# Fitting a minibinder to a PqqD family protein

How can a small protein cover a surface that mixes greasy side chains, exposed backbone and acidic groups? Each calls for different chemistry, and burying a polar group without a partner is costly. That was the problem posed by this site on a PqqD family protein from Entotheonella.

Target sequence: MATSETIDLETVVRRSEQILWSSAGEDLVALHLEKGVYYGLDAMGAQVWEILDGEMTVKELCGRLLQHYDVEAAICETDTLAFIEPCVRMGLIDVVDPQDS

Starting 85-residue binder: MKKKVKSLKKGFNFFAVDFEEFLKAVEEAKKSGDIEEAVKIIAPYASNKDEEIIEFIRRFLEKHDEEKLEIFLEFYEKWKKKKKK

Structure prediction before any mutation:
């Protein structure tokens, strides 16, 4: 019985809908129109947002980040998971059911 | 070409704050001339409580260039339109 809501490398994610967003220098600013939540993201979060132009697993996202940053892969995975989890909780990023698109 | 880093954590700072609270934070900073009041309003909404994210919030608020202001006004108009329902 799968009772965990834990985000892992196999979790498929995408940008949430109803988000207005724009790049502001190296930062990203966004607003969830329904929730009325304003987001301010630093440079790497902005990079993730741009990479997520569709659906992908967290593992795939890490692979894309490794093309831009020279960092140990396990650290990339750990740090990306630690970022994705609150993004999902706060409504900026959605989890997609891996059985559906 | 690739940027060499030891971790990505510093670049993943973010905050997620109610837009009305963000508006209050900006207004308080302008009224008092003290950006630390705005930082106090936003800090509870940070992704973590480390010193690094407080510094990010401060820098984010201090660097209100023309581009961020224009984006903010566009968001405000669209949010206001949606809220009037």
């Amino acid at each position: 019985m799968a009772t965990s809501e834990t985000i892992d490398l196999e979790t498929v994610v995408r940008r949430s809908e109803q988000i207005l967003w724009s790049s502001a220098g190296e930062d990203l600013v966004a607003l969830h129109l329904e929730k009325g939540v304003y987001y301010g993201l630093d440079a790497m979060g902005a990079q993730v947002w741009e990479i997520l132009d569709g659906e992908m697993t967290v593992k795939e996202l890490c692979g894309r980040l490794l093309q831009h940053y020279d960092v140990e892969a396990a650290i990339c995975e750990t740090d990306t998971l630690a970022f994705i989890e609150p993004c999902v909780r706060m409504g900026l990023i959605d989890v997609v059911d891996p059985q559906d698109s | 070409m690739k940027k060499k880093v030891k971790s990505l954590k510093k670049g993943f700072n973010f905050f997620a704050v109610d837009f009305e609270e963000f508006l209050k934070a900006v207004e308080e900073a302008k009224k008092s001339g003290d950006i630390e009041e705005a930082v106090k309003i936003i800090a509870p909404y940070a992704s973590n409580k480390d010193e690094e994210i407080i510094e990010f919030i401060r820098r984010f608020l201090e660097k209100h260039d023309e581009e961020k202001l224009e984006i903010f006004l566009e968001f405000y108009e669209k949010w206001k339109k949606k809220k009037k329902k």

All structures and outcomes here are model-based predictions, untested at the bench. Each variant carried mutations in the binder and was compared with the parent sequence, the best design up to that point.

## 1. F14→R, F22→K and E67→Y

This variant ranked far lower. Binder F14, in the strand, had rested on target L41, F83, P86 and C87. Arginine kept most of that contact but brought charge onto a nonpolar patch, a plausible cost. In the helices, K22 lost target Y38, and Y67 found no steady partner.

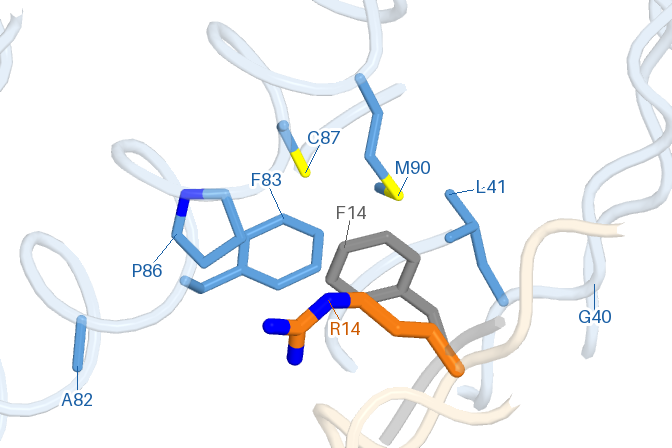
F14→R near target L41, F83 and P86, with the old side chain gray, the new one orange and target residues blue. Dashes in these pictures mark polar contacts in a single prediction; the text counts only contacts that most of the models share.

## 2. S7→L and F22→M

The ranking was essentially unchanged. Loop position 7 only grazed the target with either side chain. Methionine preserved the contact between binder position 22 and target Y38, suggesting that a ring was not essential there.

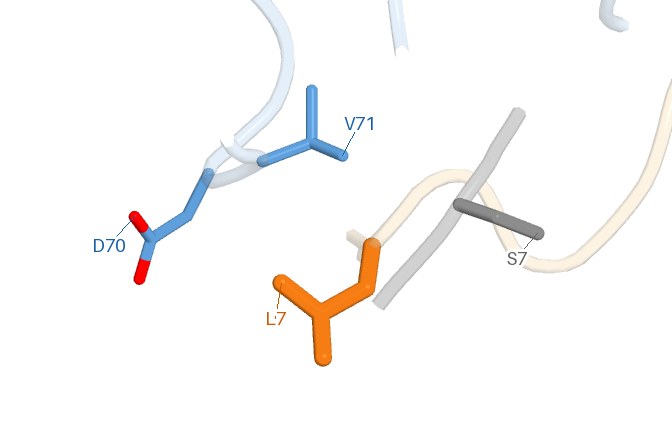
S7→L near target D70 and V71, with the old binder overlaid on the new pose.

## 3. G11→N and N13→H

These loop mutations were predicted to boost binding and entered the parent sequence. N11 packed against target M44, replacing glycine's backbone hydrogen bond to it. H13 retained the backbone pairing with target D42 and added another hydrogen bond to that residue. Farther away, binder K68 engaged target S22. Neither mutation could be credited alone.

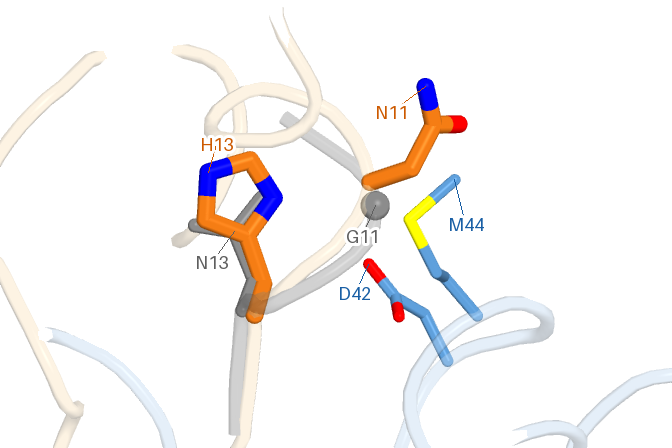
G11→N and N13→H beside target D42 and M44.

## 4. K9→Y and N11→H

The calculation had no clear preference. Y9 kept its backbone hydrogen bond to target D79 and added packing on D79 and A82, while H11 leaned on target M44 as asparagine had. Binder F12 lost touch with target D79, so the added contact may have been offset.

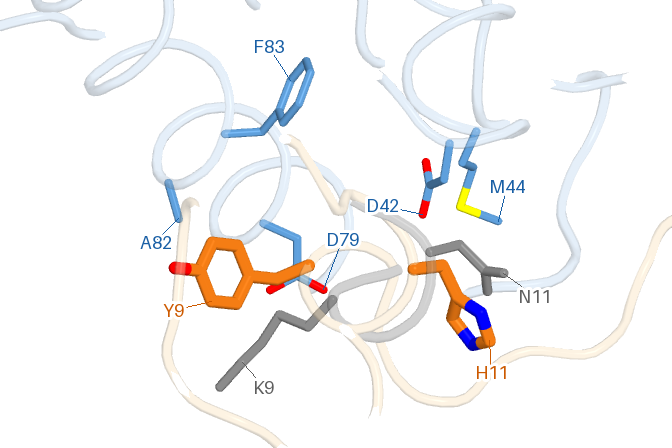
K9→Y and N11→H near target M44, D79 and A82.

## 5. F60→R and E74→L

This pair ranked higher and was carried forward. In the third helix, F60 had packed on target V29 and G40; arginine instead formed a salt bridge with target D27. That charge pairing was the likelier explanation, since binder position 74 made no steady contact either way, although leucine might have helped the binder's own fold.

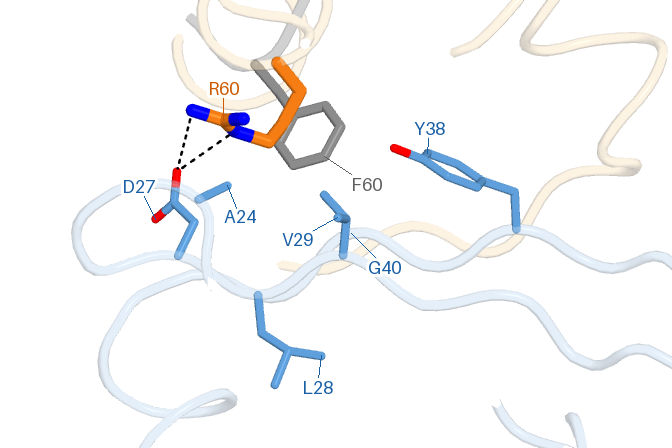
F60→R among target D27, V29 and G40.

## 6. K4→R and F12→Y

Predicted binding stayed about level. R4 turned a glancing contact with target D70 into a salt bridge. Y12 occupied the same pocket as phenylalanine, lined by target M44, G45, V48 and F83, and hydrogen-bonded to target T80. Polar groups must shed water to form such bonds, which may explain the lack of gain.

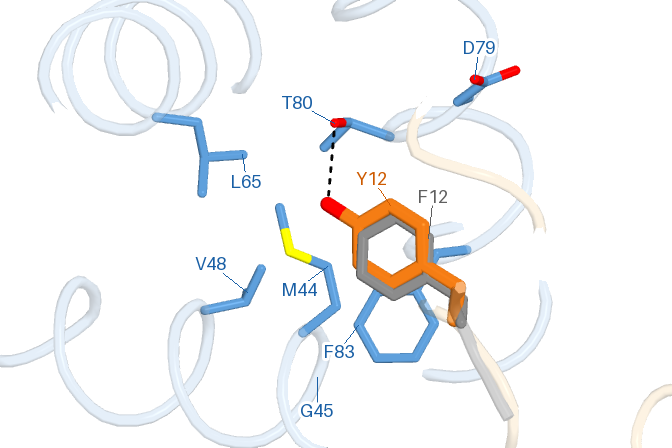
F12→Y among target M44, V48, T80 and F83.

## 7. K9→R and F14→E

The calculation strongly disfavored this variant and could not place it reliably on the target. K9 had bound target D79 through its backbone, which arginine could also do. Suspicion therefore fell on replacing F14 with a carboxylate, poorly suited to nonpolar target L41, F83, P86 and M90.

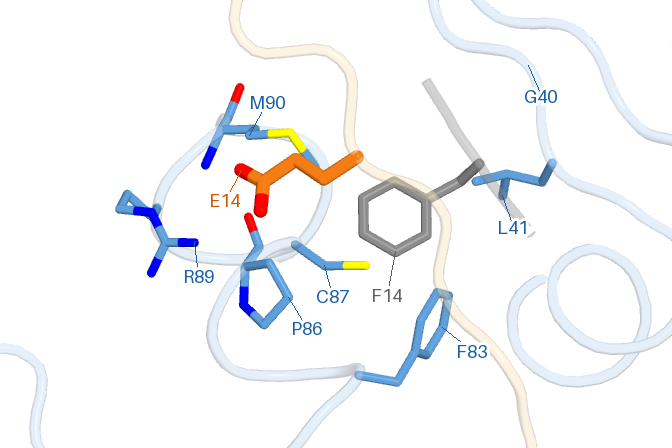
F14→E near target L41, F83, P86 and M90, with the variant overlaid on the earlier pose.

## 8. F15→A and F22→R

The ranking dropped steeply, and the binding mode became uncertain. Binder F15 and F22 had both packed on target Y38, with F15 also covering target G40 and pairing with its backbone. Alanine could keep that backbone bond, so the likelier problem was stripping nonpolar cover from Y38.

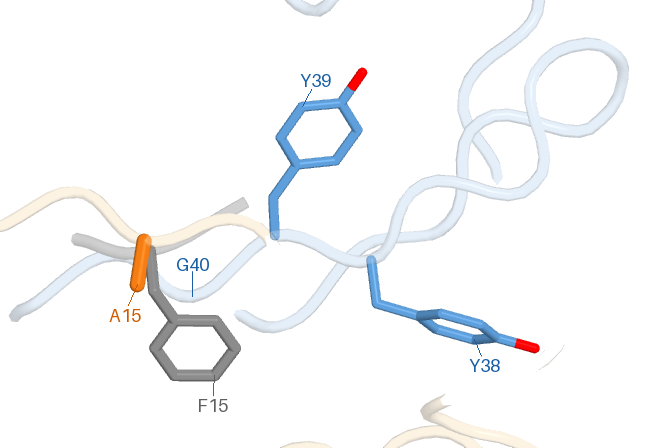
F15→A beside target Y38, Y39 and G40.

## 9. K4→Y and F72→Y

Together, these were predicted to diminish binding. F72, on the fourth helix, had nestled among target L20, W21, V29, A30, L31 and Y38. Tyrosine retained only Y38, perhaps because its hydroxyl suited this greasy pocket poorly. Binder K68 also lost target S22, while Y4 packed against target D70.

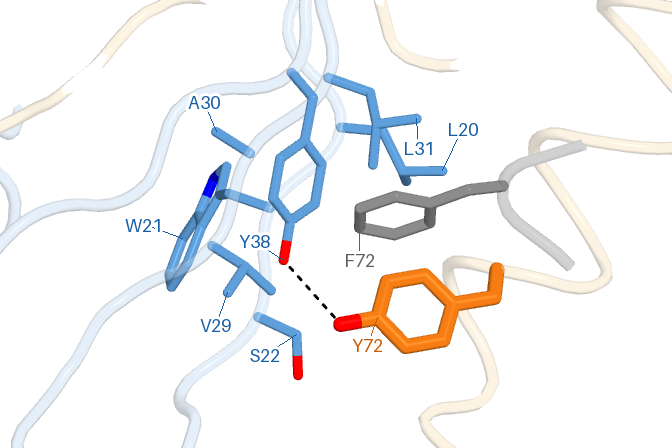
F72→Y among target L20, V29, L31 and Y38.

## 10. K3→I, F14→Y and R60→F

This combination ranked lower. I3 preserved the backbone bonds to target H68 and D70, and Y14 touched the same residues as phenylalanine. Restoring F60 recovered packing on target V29 and G40 but sacrificed the D27 salt bridge. That loss may have contributed, as may the new hydroxyl at position 14.

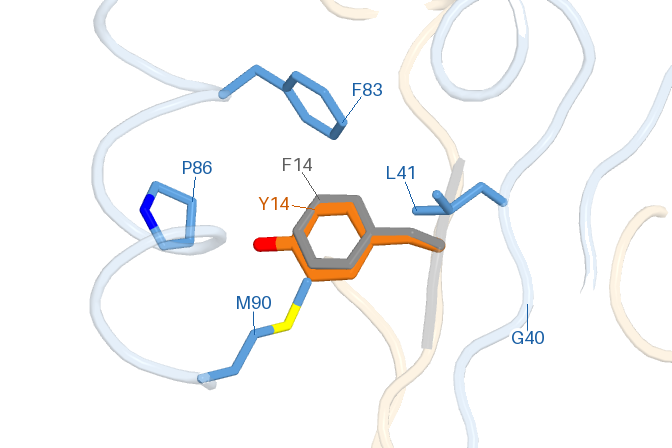
F14→Y against target L41, F83, P86 and M90.

## 11. V17→A and K68→Y

Predicted binding fell sharply, and no dependable complex emerged. Binder V17 had paired with target Y38 through backbone atoms that alanine shares, though alanine favors strands less. K68 had hydrogen-bonded to target S22 and the S23 backbone, an arrangement a rigid ring would probably struggle to reproduce.

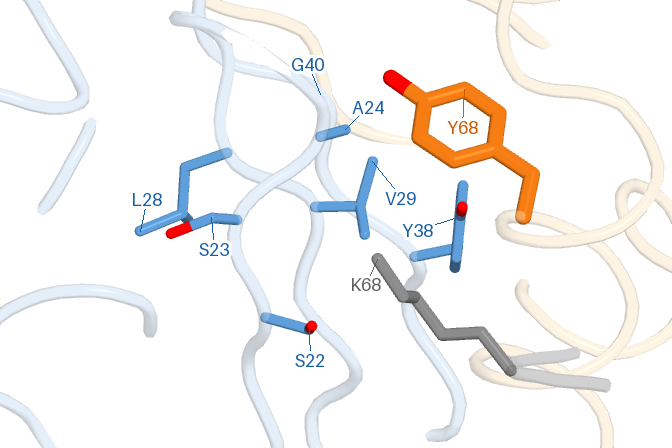
K68→Y near target S22, S23 and A24, with the variant overlaid on the earlier pose.

## 12. L8→G, K10→L and K81→Y

The calculation favored this trio, which became the parent sequence. Binder L8 had packed on target M44, Y69, C76 and D79, with a backbone bond to D79. The loop rearranged so that L10 took over all of those contacts and also reached target V71, leaving G8 at the margin. Glycine's flexibility may have eased the shift. Position 81 stayed clear of the target.

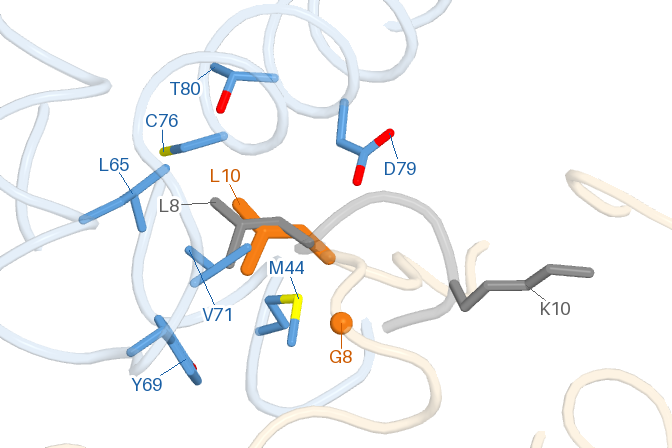
L8→G and K10→L near target M44, Y69, V71 and D79, with the old binder overlaid on the new pose.

## 13. F12→W and W79→R

This variant ranked alongside the parent sequence. W12 extended to target L65 and hydrogen-bonded to the target D79 backbone, so the pocket apparently had room for a larger ring. On the fourth helix, binder R79 kept contact with target Q18 and L33 and replaced a hydrogen bond to target E34 with a salt bridge, without net benefit.

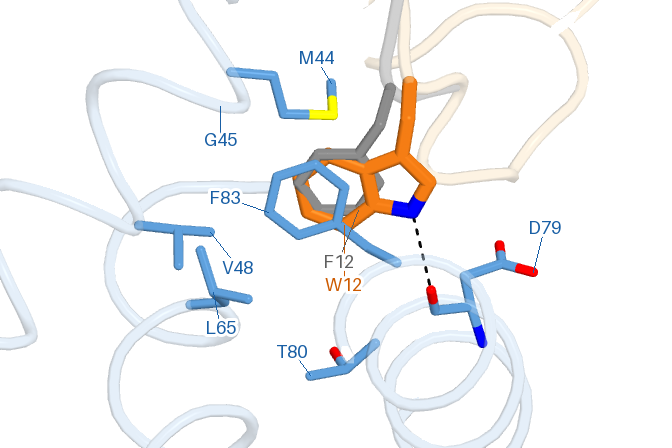
F12→W among target M44, V48, L65, D79 and F83.

## 14. F22→L and K68→E

A large loss of binding was predicted. L22 still touched target Y38, but E68 gave up the hydrogen bonds to target S22 and S23 and merely rested on target A24. Glutamate cannot donate hydrogen bonds as lysine does, making it the likelier cause. Binder F72 also slipped away from target L20 and W21.

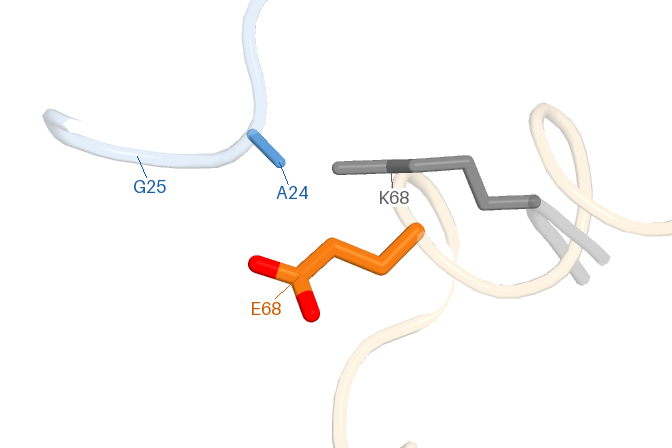
K68→E near target A24 and G25, with the old binder overlaid on the new pose.

## 15. V17→A, F72→T and K83→P

These mutations were disfavored. T72, much smaller than phenylalanine, abandoned the pocket and only brushed target Y38, while binder P83 lost the salt bridge to target E34. A17 kept its backbone pairing, hinting that K68→Y had been the more disruptive mutation in variant 11.

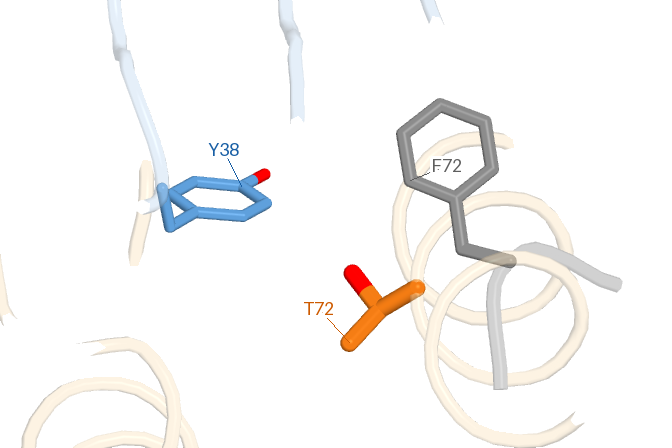
F72→T beside target Y38, with the old binder overlaid on the new pose.

## 16. K68→L and F72→K

The variant ranked below the parent sequence. L68 packed on target Y38 but could not replace lysine's hydrogen bonds to target S22 and S23. K72 made no steady target contact, consistent with a charged side chain avoiding a nonpolar pocket.

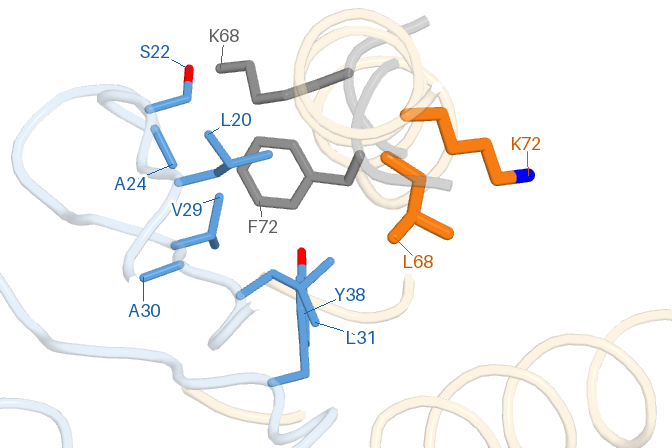
K68→L and F72→K near target L20, S22, V29 and Y38.

## The resulting design

Variant 12 was the best overall, ranking far above the start with a confidently predicted interface. It carried L8→G, K10→L, G11→N, N13→H, F60→R, E74→L and K81→Y.

Final sequence: MKKKVKSGKLNFHFFAVDFEEFLKAVEEAKKSGDIEEAVKIIAPYASNKDEEIIEFIRRRLEKHDEEKLEIFLLFYEKWKYKKKK

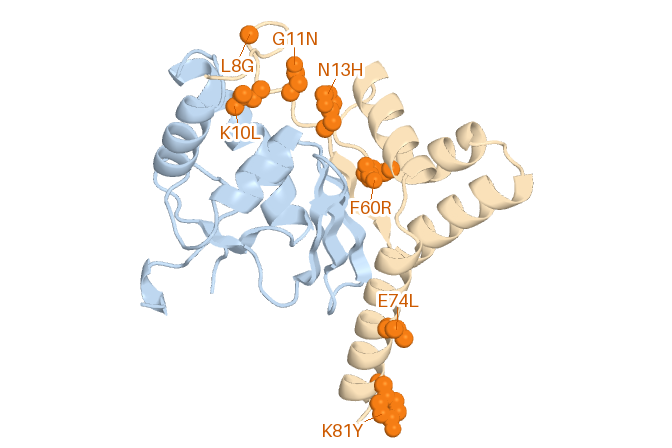
The final complex, with the target pale blue, the binder pale orange and mutated side chains as orange spheres.

## What this target wants

The predictions favored a binder whose backbone paired with target Y38, G40 and D42, flanked by nonpolar side chains. These were binder L10 near target M44 and Y69, an aromatic at 12, F14 against target F83 and P86, F15 and F22 on target Y38, and F72 among target L20, V29 and L31. Methionine appeared tolerable at 22.

Around that core, the calculation favored positive charge with a specific partner: binder R60 for target D27, and K68 for target S22 and S23. Extra polar contacts from positions 4, 12 and 79 brought no clear gain.

Because mutations came in groups, individual effects remained inferences. Still, the predictions argued against charge at binder positions 14, 22 and 72, shrinking F15, giving F72 a hydroxyl or a small replacement, and substituting K68.